# Side-chain changes in a minibinder against a VOC family protein

The target is a VOC family protein from Gammaproteobacteria: MKINPYLNFAGNCRQAFEFYAACLDLEPVIMGVTETPVAEHFPADCQHYVMHAQIDNGEGLTLMGCDAPAEMYERPAGSSVAIQADTIVEAERIFAALSEGGNITMPIAETFWSQRFGSFVDKFGISWMVNGPAPLGAEPECA

The starting design is a 76-residue minibinder: SRPVPVRVRKRGRYIYIEAKEVGIYYVAIRQRSGLYRVLRLERKPSGRVVKEYLDIFLSERELHELAEAVAREYAQ

A model of the two together, with the target as the first chain:
């Protein structure tokens, strides 16, 4: 059993997933309306819509999304996609990359629970958190 | 009962399974592994398209088996 984020967009899902894939150094899978046998059933102004997009690394990172029809689209609120990074360098790199063009809500910095934590809304309206490694010196040293 | 006509088409990284008479379609895209990710599409009589993401990986052979199963499942 897995739980994966599924992100809705209002027509720019392809651009968003190409951006996320570049930031995460992964290859996206994007199935657009024009790449399906049902394209003729969509309005002309929806031909650029994405039916399904996905990024995964085979190690538990999975991100999914699509373009929702305008009457079904709701702006995301109250939730965030959380990234757990293994190193400070990775946390800072991912934060800088994904937050580009967006709005930083909590600048990445050390906290009492993490060597690095930050949050932002990206340029596509998706809310993110980046969490780095656990604090140093939490474990006792053997003499 | 008679199987529904199902067409399997290959185009680049895509394999399409089309059961147009019943409005059922599968879109499969080849991954680097050589296996395919699959999206199921259903066109309702109203013209609306409903999608279902299938969290599975199928080989090309398994996609052909799926097409045969679809033809039998919707037999009239």
């Amino acid at each position: 059993m897995k739980i994966n984020p599924y992100l809705n967009f209002a027509g720019n899902c392809r651009q968003a997933f190409e951006f996320y894939a570049a930031c995460l150094d992964l290859e996206p899978v994007i199935m657009g309306v024009t790449e399906t046998p049902v394209a003729e059933h969509f309005p002309a102004d929806c031909q650029h819509y994405v039916m399904h997009a996905q990024i995964d690394n085979g190690e538990g990172l999975t991100l999914m999304g699509c373009d929702a029809p305008a009457e079904m689209y709701e702006r995301p609120a109250g939730s965030s996609v959380a990234i757990q990074a293994d190193t400070i360098v990775e946390a800072e790199r991912i934060f800088a990359a994904l937050s580009e063009g967006g709005n930083i809500t909590m600048p990445i910095a050390e906290t009492f629970w993490s060597q690095r934590f930050g949050s932002f809304v990206d340029k596509f309206g998706i809310s993110w958190m980046v969490n780095g490694p656990a604090p140093l010196g939490a474990e006792p040293e053997c003499a | 009962s008679r199987p529904v006509p199902v067409r399997v088409r290959k185009r680049g990284r895509y394999i399409y399974i089309e059961a147009k008479e019943v409005g059922i379609y599968y879109v499969a895209i080849r991954q680097r592994s050589g296996l395919y990710r699959v999206l199921r599409l259903e066109r309702k009589p109203s013209g609306r398209v409903v999608k279902e993401y299938l969290d599975i990986f199928l080989s090309e052979r398994e996609l052909h088996e799926l097409a045969e199963a679809v033809a039998r499942e919707y037999a009239q």

The target site includes strand residues Y6, V29, M31, M51, H52, Q54 and D56, along with a stretch of helix and loop from E35 to F42. All structures here are modeled, and all binding outcomes are predictions rather than measurements.

Each candidate adds a mutation to the incumbent, the best design so far. The first incumbent is the starting design, which has no reliable placement on the target.

## 1. L41V

L41V shortens a side chain on binder strand 4, whose starting contacts cannot be assigned. The model suggests that it leaves affinity lower than before, so the starting design stays. The candidate has no reliable placement either, and contacts cannot explain the loss.

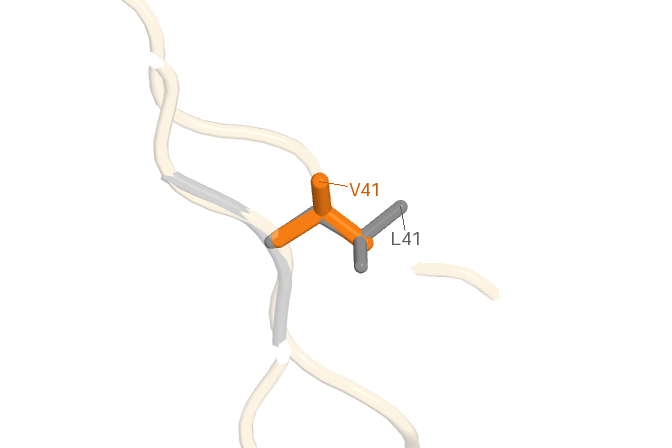
L41V, with the old binder overlaid on the new pose, shows the old side chain in gray and the new in orange; target residues, blue in close-ups, are too distant to appear here. Only one of the repeated predictions is pictured each time, with dashes for its possible hydrogen bonds; some don't hold up in repeat predictions, and the text doesn't count them.

## 2. Y14F

Y14F removes a hydroxyl on binder strand 2, again with no known starting contacts. Following this mutation, the binder is expected to bind more tightly, and it becomes the incumbent. A credible pose emerges, with F14 against target M31. A purely nonpolar ring probably suits methionine better than one whose hydroxyl needs water or a hydrogen-bond partner.

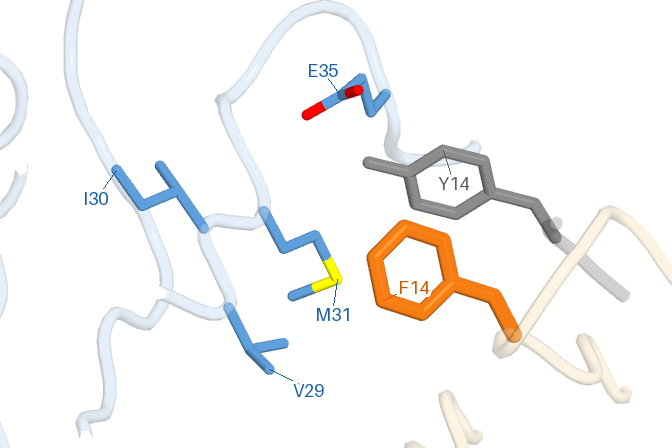
Y14F is shown with target V29, I30, M31 and E35.

## 3. R43V

Binder R43, on strand 4, rests against target H41 and hydrogen-bonds to it. R43V gives a large predicted affinity gain, making Y14F/R43V the incumbent.

V43 touches target V38 and H41. Elsewhere, binder F14 reaches target E35 and binder I29 meets target M31, while binder R37 leaves target M64. A compact nonpolar side chain may seat the sheet better, outweighing the lost hydrogen bond.

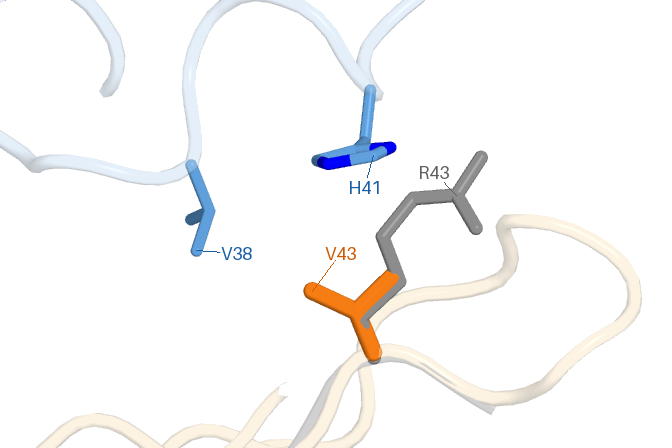
R43V is shown with target V38 and H41.

## 4. V49E

V49E puts a carboxylate on binder strand 5, where valine nestles among target V38, H41 and F42. With this change, predicted affinity falls sharply, and the incumbent stays. The binder can no longer be placed reliably, plausibly because burying a charge in this largely nonpolar patch is costly.

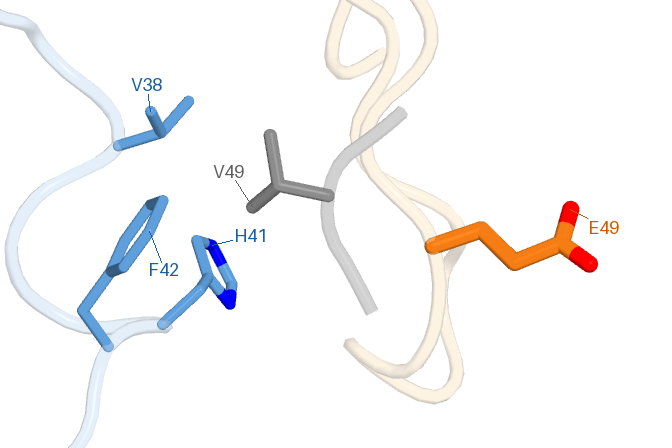
V49E is shown with target V38, H41 and F42.

## 5. V49Y

V49Y offers the same target patch, V38, H41 and F42, an aromatic ring. The model suggests that this leaves affinity much lower, so valine is kept. Y49 touches target F42 and M51 but misses V38 and H41. Together with the glutamate result, this implies a need for something both small and nonpolar.

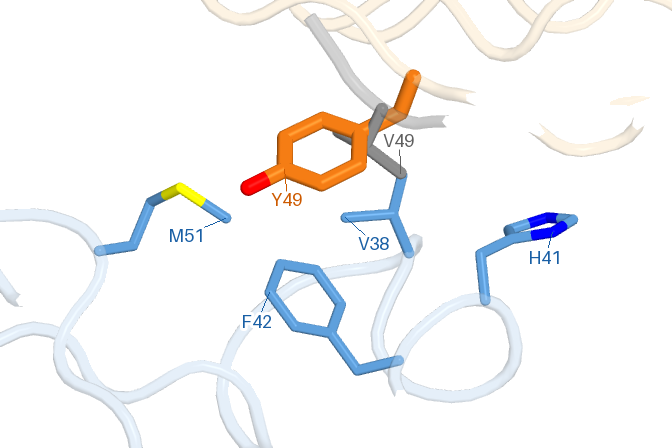
V49Y is shown with target V38, H41, F42 and M51.

## 6. K51I

Binder K51, on strand 5, lies against target M51 and hydrogen-bonds to its backbone and to target Y6. Following K51I, the binder is expected to bind far less tightly, and lysine stays.

Isoleucine still touches M51 but can make neither bond. Binder L41 gains contact with target M51, and binder Y53 trades its hydrogen bond to target H52 for one to the M51 backbone. These adjustments apparently cannot replace lysine's amino group.

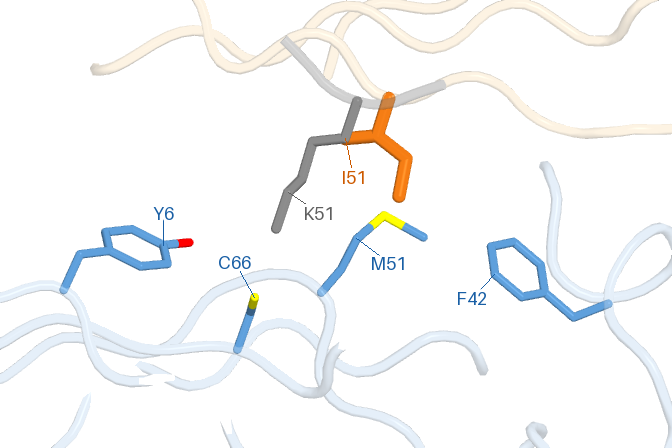
K51I is shown with target Y6, F42, M51 and C66.

## 7. G47Y

Binder G47, on strand 5, only grazes target H41. G47Y brings a large predicted affinity loss and is dropped. With no dependable pose, the cause is uncertain: the ring may crowd the target, or the binder may need a backbone shape that favors glycine.

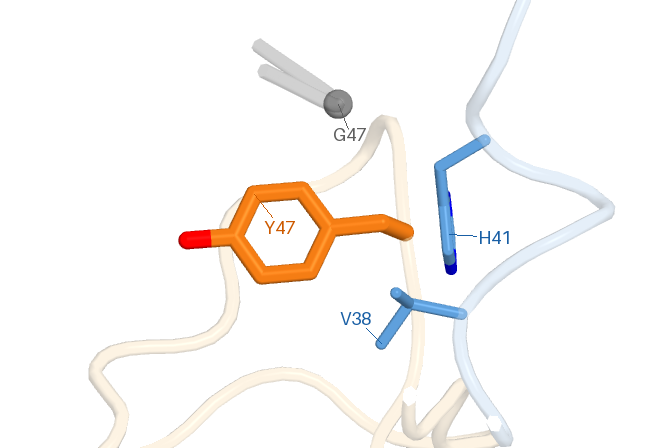
G47Y is overlaid on the incumbent's pose beside target V38 and H41.

## 8. R13W

R13W alters a binder loop residue that leans on target V29. With tryptophan here, affinity is predicted to decrease steeply, so the incumbent stands. W13 finds no lasting target contact, and binder F14 loses target E35. The broad, rigid ring probably cannot lie where arginine's flexible chain does.

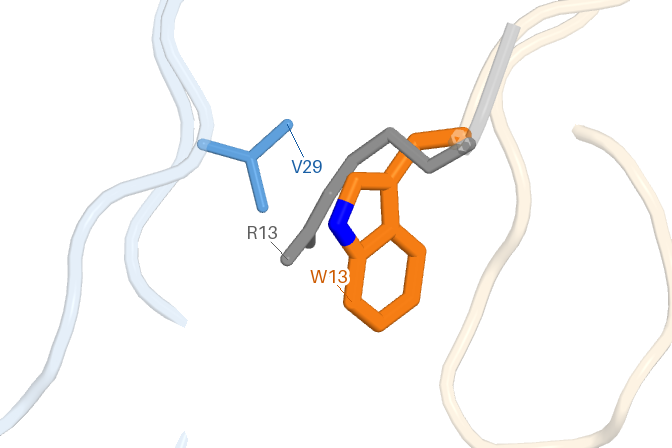
R13W is shown with target V29.

## 9. R13I

R13I replaces the same arginine beside target V29 with a branched hydrocarbon. The model suggests that affinity stays about where it was, and R13 is retained. I13 preserves the V29 contact, while binder R37 and Y53 pick up target M64 without evident benefit. Touching V29 seems to matter more here than carrying a charge.

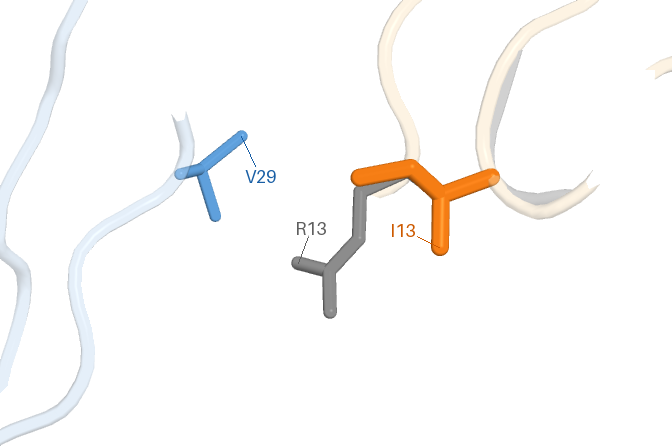
R13I is shown with target V29.

## 10. F14N

F14N substitutes a small amide for the binder ring that contacts target M31 and E35. Following this mutation, binding is expected to weaken, so F14 stays. The binder adopts a different pose, with N14 merely brushing target E27, P28 and V29. As the comparison with tyrosine also suggests, a nonpolar ring probably helps position the binder over M31.

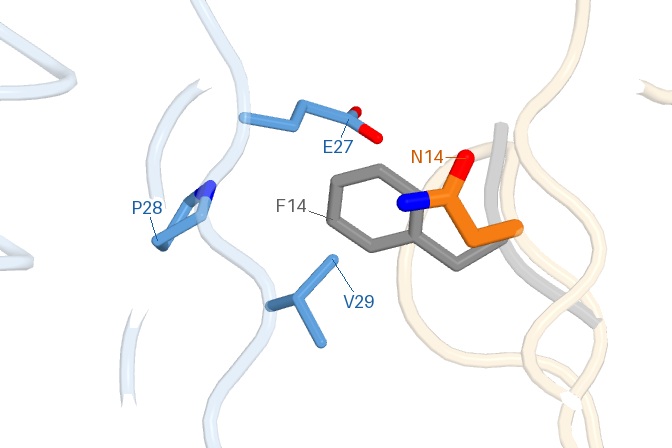
F14N is shown with target E27, P28 and V29, with the incumbent overlaid on the candidate's pose.

## 11. V43I

V43I adds a carbon where the binder meets target V38 and H41. The predicted result is roughly equal affinity, and valine stays. I43 touches the same residues, so this position appears to accept either branched nonpolar side chain in place of the original arginine.

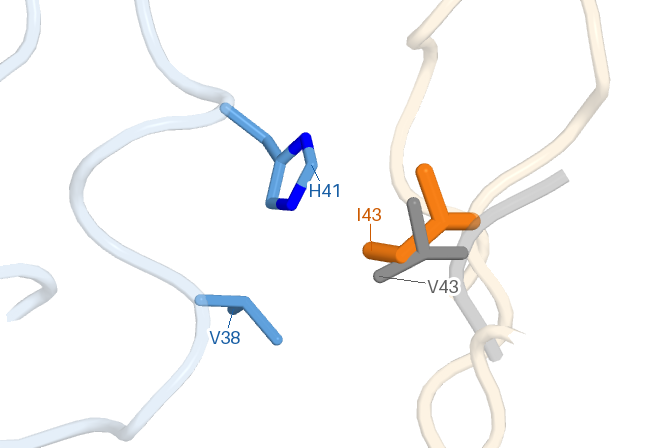
V43I is shown with target V38 and H41.

## 12. V27A

V27A trims a side chain on binder strand 3 that sits against target M31. With this change, affinity is predicted to increase, and Y14F/V27A/R43V becomes the incumbent.

A27 still touches M31. Binder Y16 now reaches target M31 and T36, and binder F14 exchanges target E35 for V29. The smaller residue likely makes room for the methionine and lets neighboring rings close around it.

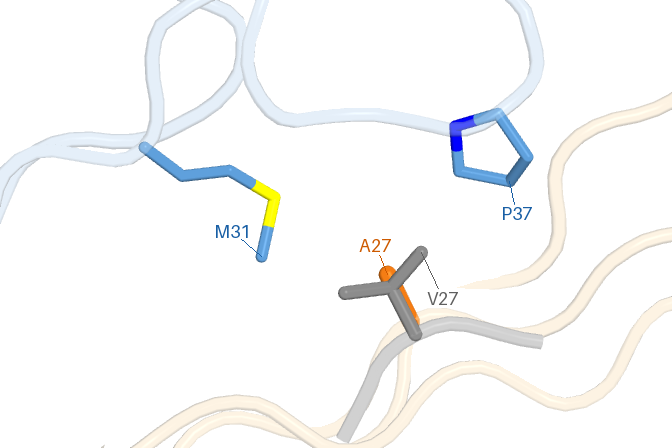
V27A is shown with target M31 and P37.

## 13. K51H

K51H replaces the binder lysine that hydrogen-bonds to target Y6 and the M51 backbone. The model suggests that this leaves affinity far lower, and the incumbent holds.

H51 touches target M51 and C66 but makes neither bond. Binder Y53 loses its hydrogen bonds to target Y6 and H52, and binder R32 stops packing against target D56, although binder R37 and Y53 gain target M64. Histidine is polar but probably lacks lysine's reach.

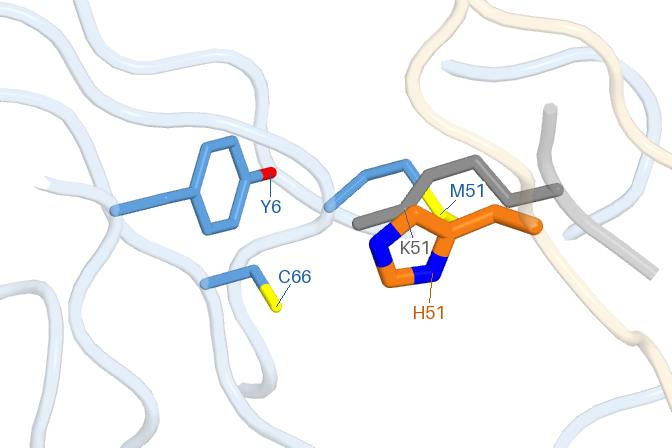
K51H is shown with target Y6, M51 and C66.

## 14. R9Q

Binder R9, on strand 1, has no persistent contact with the target. Following R9Q, the binder is expected to bind about as tightly as the incumbent, which is kept. Q9 also stays out of the interface, which likely explains why removing the charge matters little.

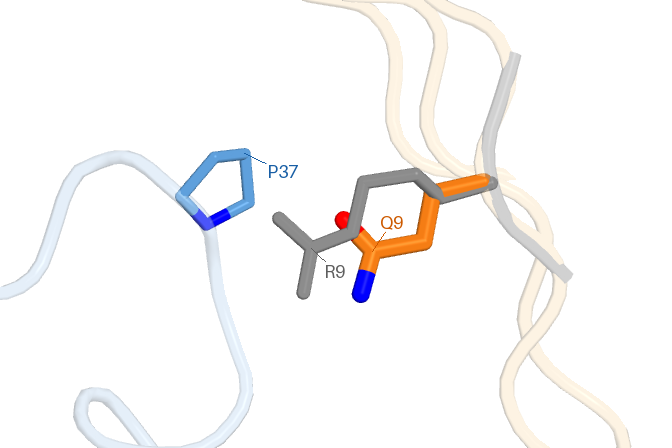
R9Q is shown with target P37.

## 15. Q31Y

Binder Q31, on strand 3, hydrogen-bonds to target Q54. Q31Y yields a predicted affinity loss and is set aside. Y31 instead bonds to target K2 and lies against target D56, while binder R32 loses its own packing there. The new contacts seem to be worth less than those they displace.

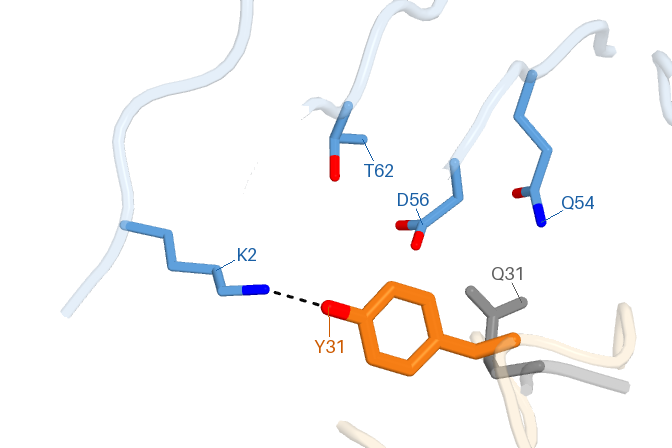
Q31Y is shown with target K2, Q54, D56 and T62.

## 16. Y25L

Y25L removes a ring on binder strand 3 that covers target P37 and V38. With leucine here, predicted affinity decreases, so tyrosine remains. L25 touches both residues, but binder I29 loses target M31 and binder L41 loses target V38. The ring may help hold the surrounding sheet against the target.

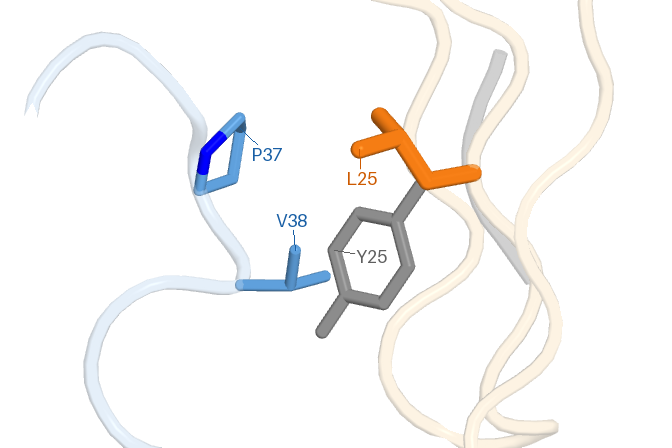
Y25L is shown with target P37 and V38.

## What this target wants from a binder

The best design is Y14F/V27A/R43V, predicted to bind far better than the start: SRPVPVRVRKRGRFIYIEAKEVGIYYAAIRQRSGLYRVLRLEVKPSGRVVKEYLDIFLSERELHELAEAVAREYAQ

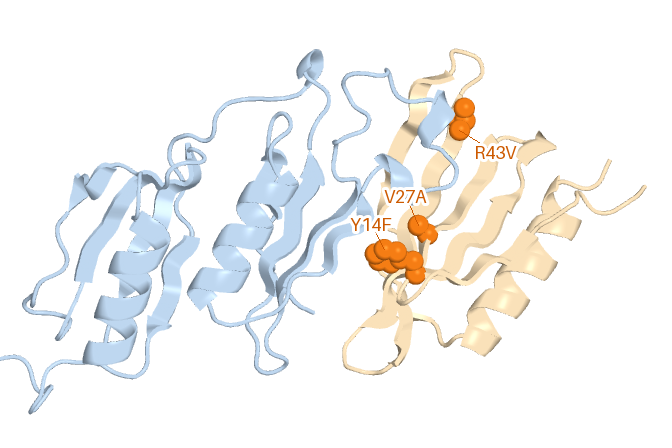
The final complex shows the target in pale blue and the binder in pale orange, with the Y14F/V27A/R43V side chains as orange spheres.

The predictions favor a binder sheet with closely fitted nonpolar side chains. Around target M31, they prefer a nonpolar ring at binder position 14 and a small residue at 27, with binder Y16 and I29 packing alongside. Against target P37, V38, H41 and F42, they favor tyrosine at binder position 25, leucine at 41, valine or isoleucine at 43, and valine at 49, with glycine kept at 47. Beside target V29, either arginine or isoleucine serves at binder position 13.

The favored polar contacts appear to depend on reach and geometry. Binder K51 bonds to target Y6 and the M51 backbone, and binder Q31 to target Q54. In the final model, binder Y53 also bonds to target Y6 and H52, and binder R32 forms a salt bridge with target D56, though neither position is tested directly.

The predictions argue against bulky rings at binder positions 13, 31, 47 and 49, polar groups at 14 and 49, arginine at 43, and giving up lysine's hydrogen bonds at 51.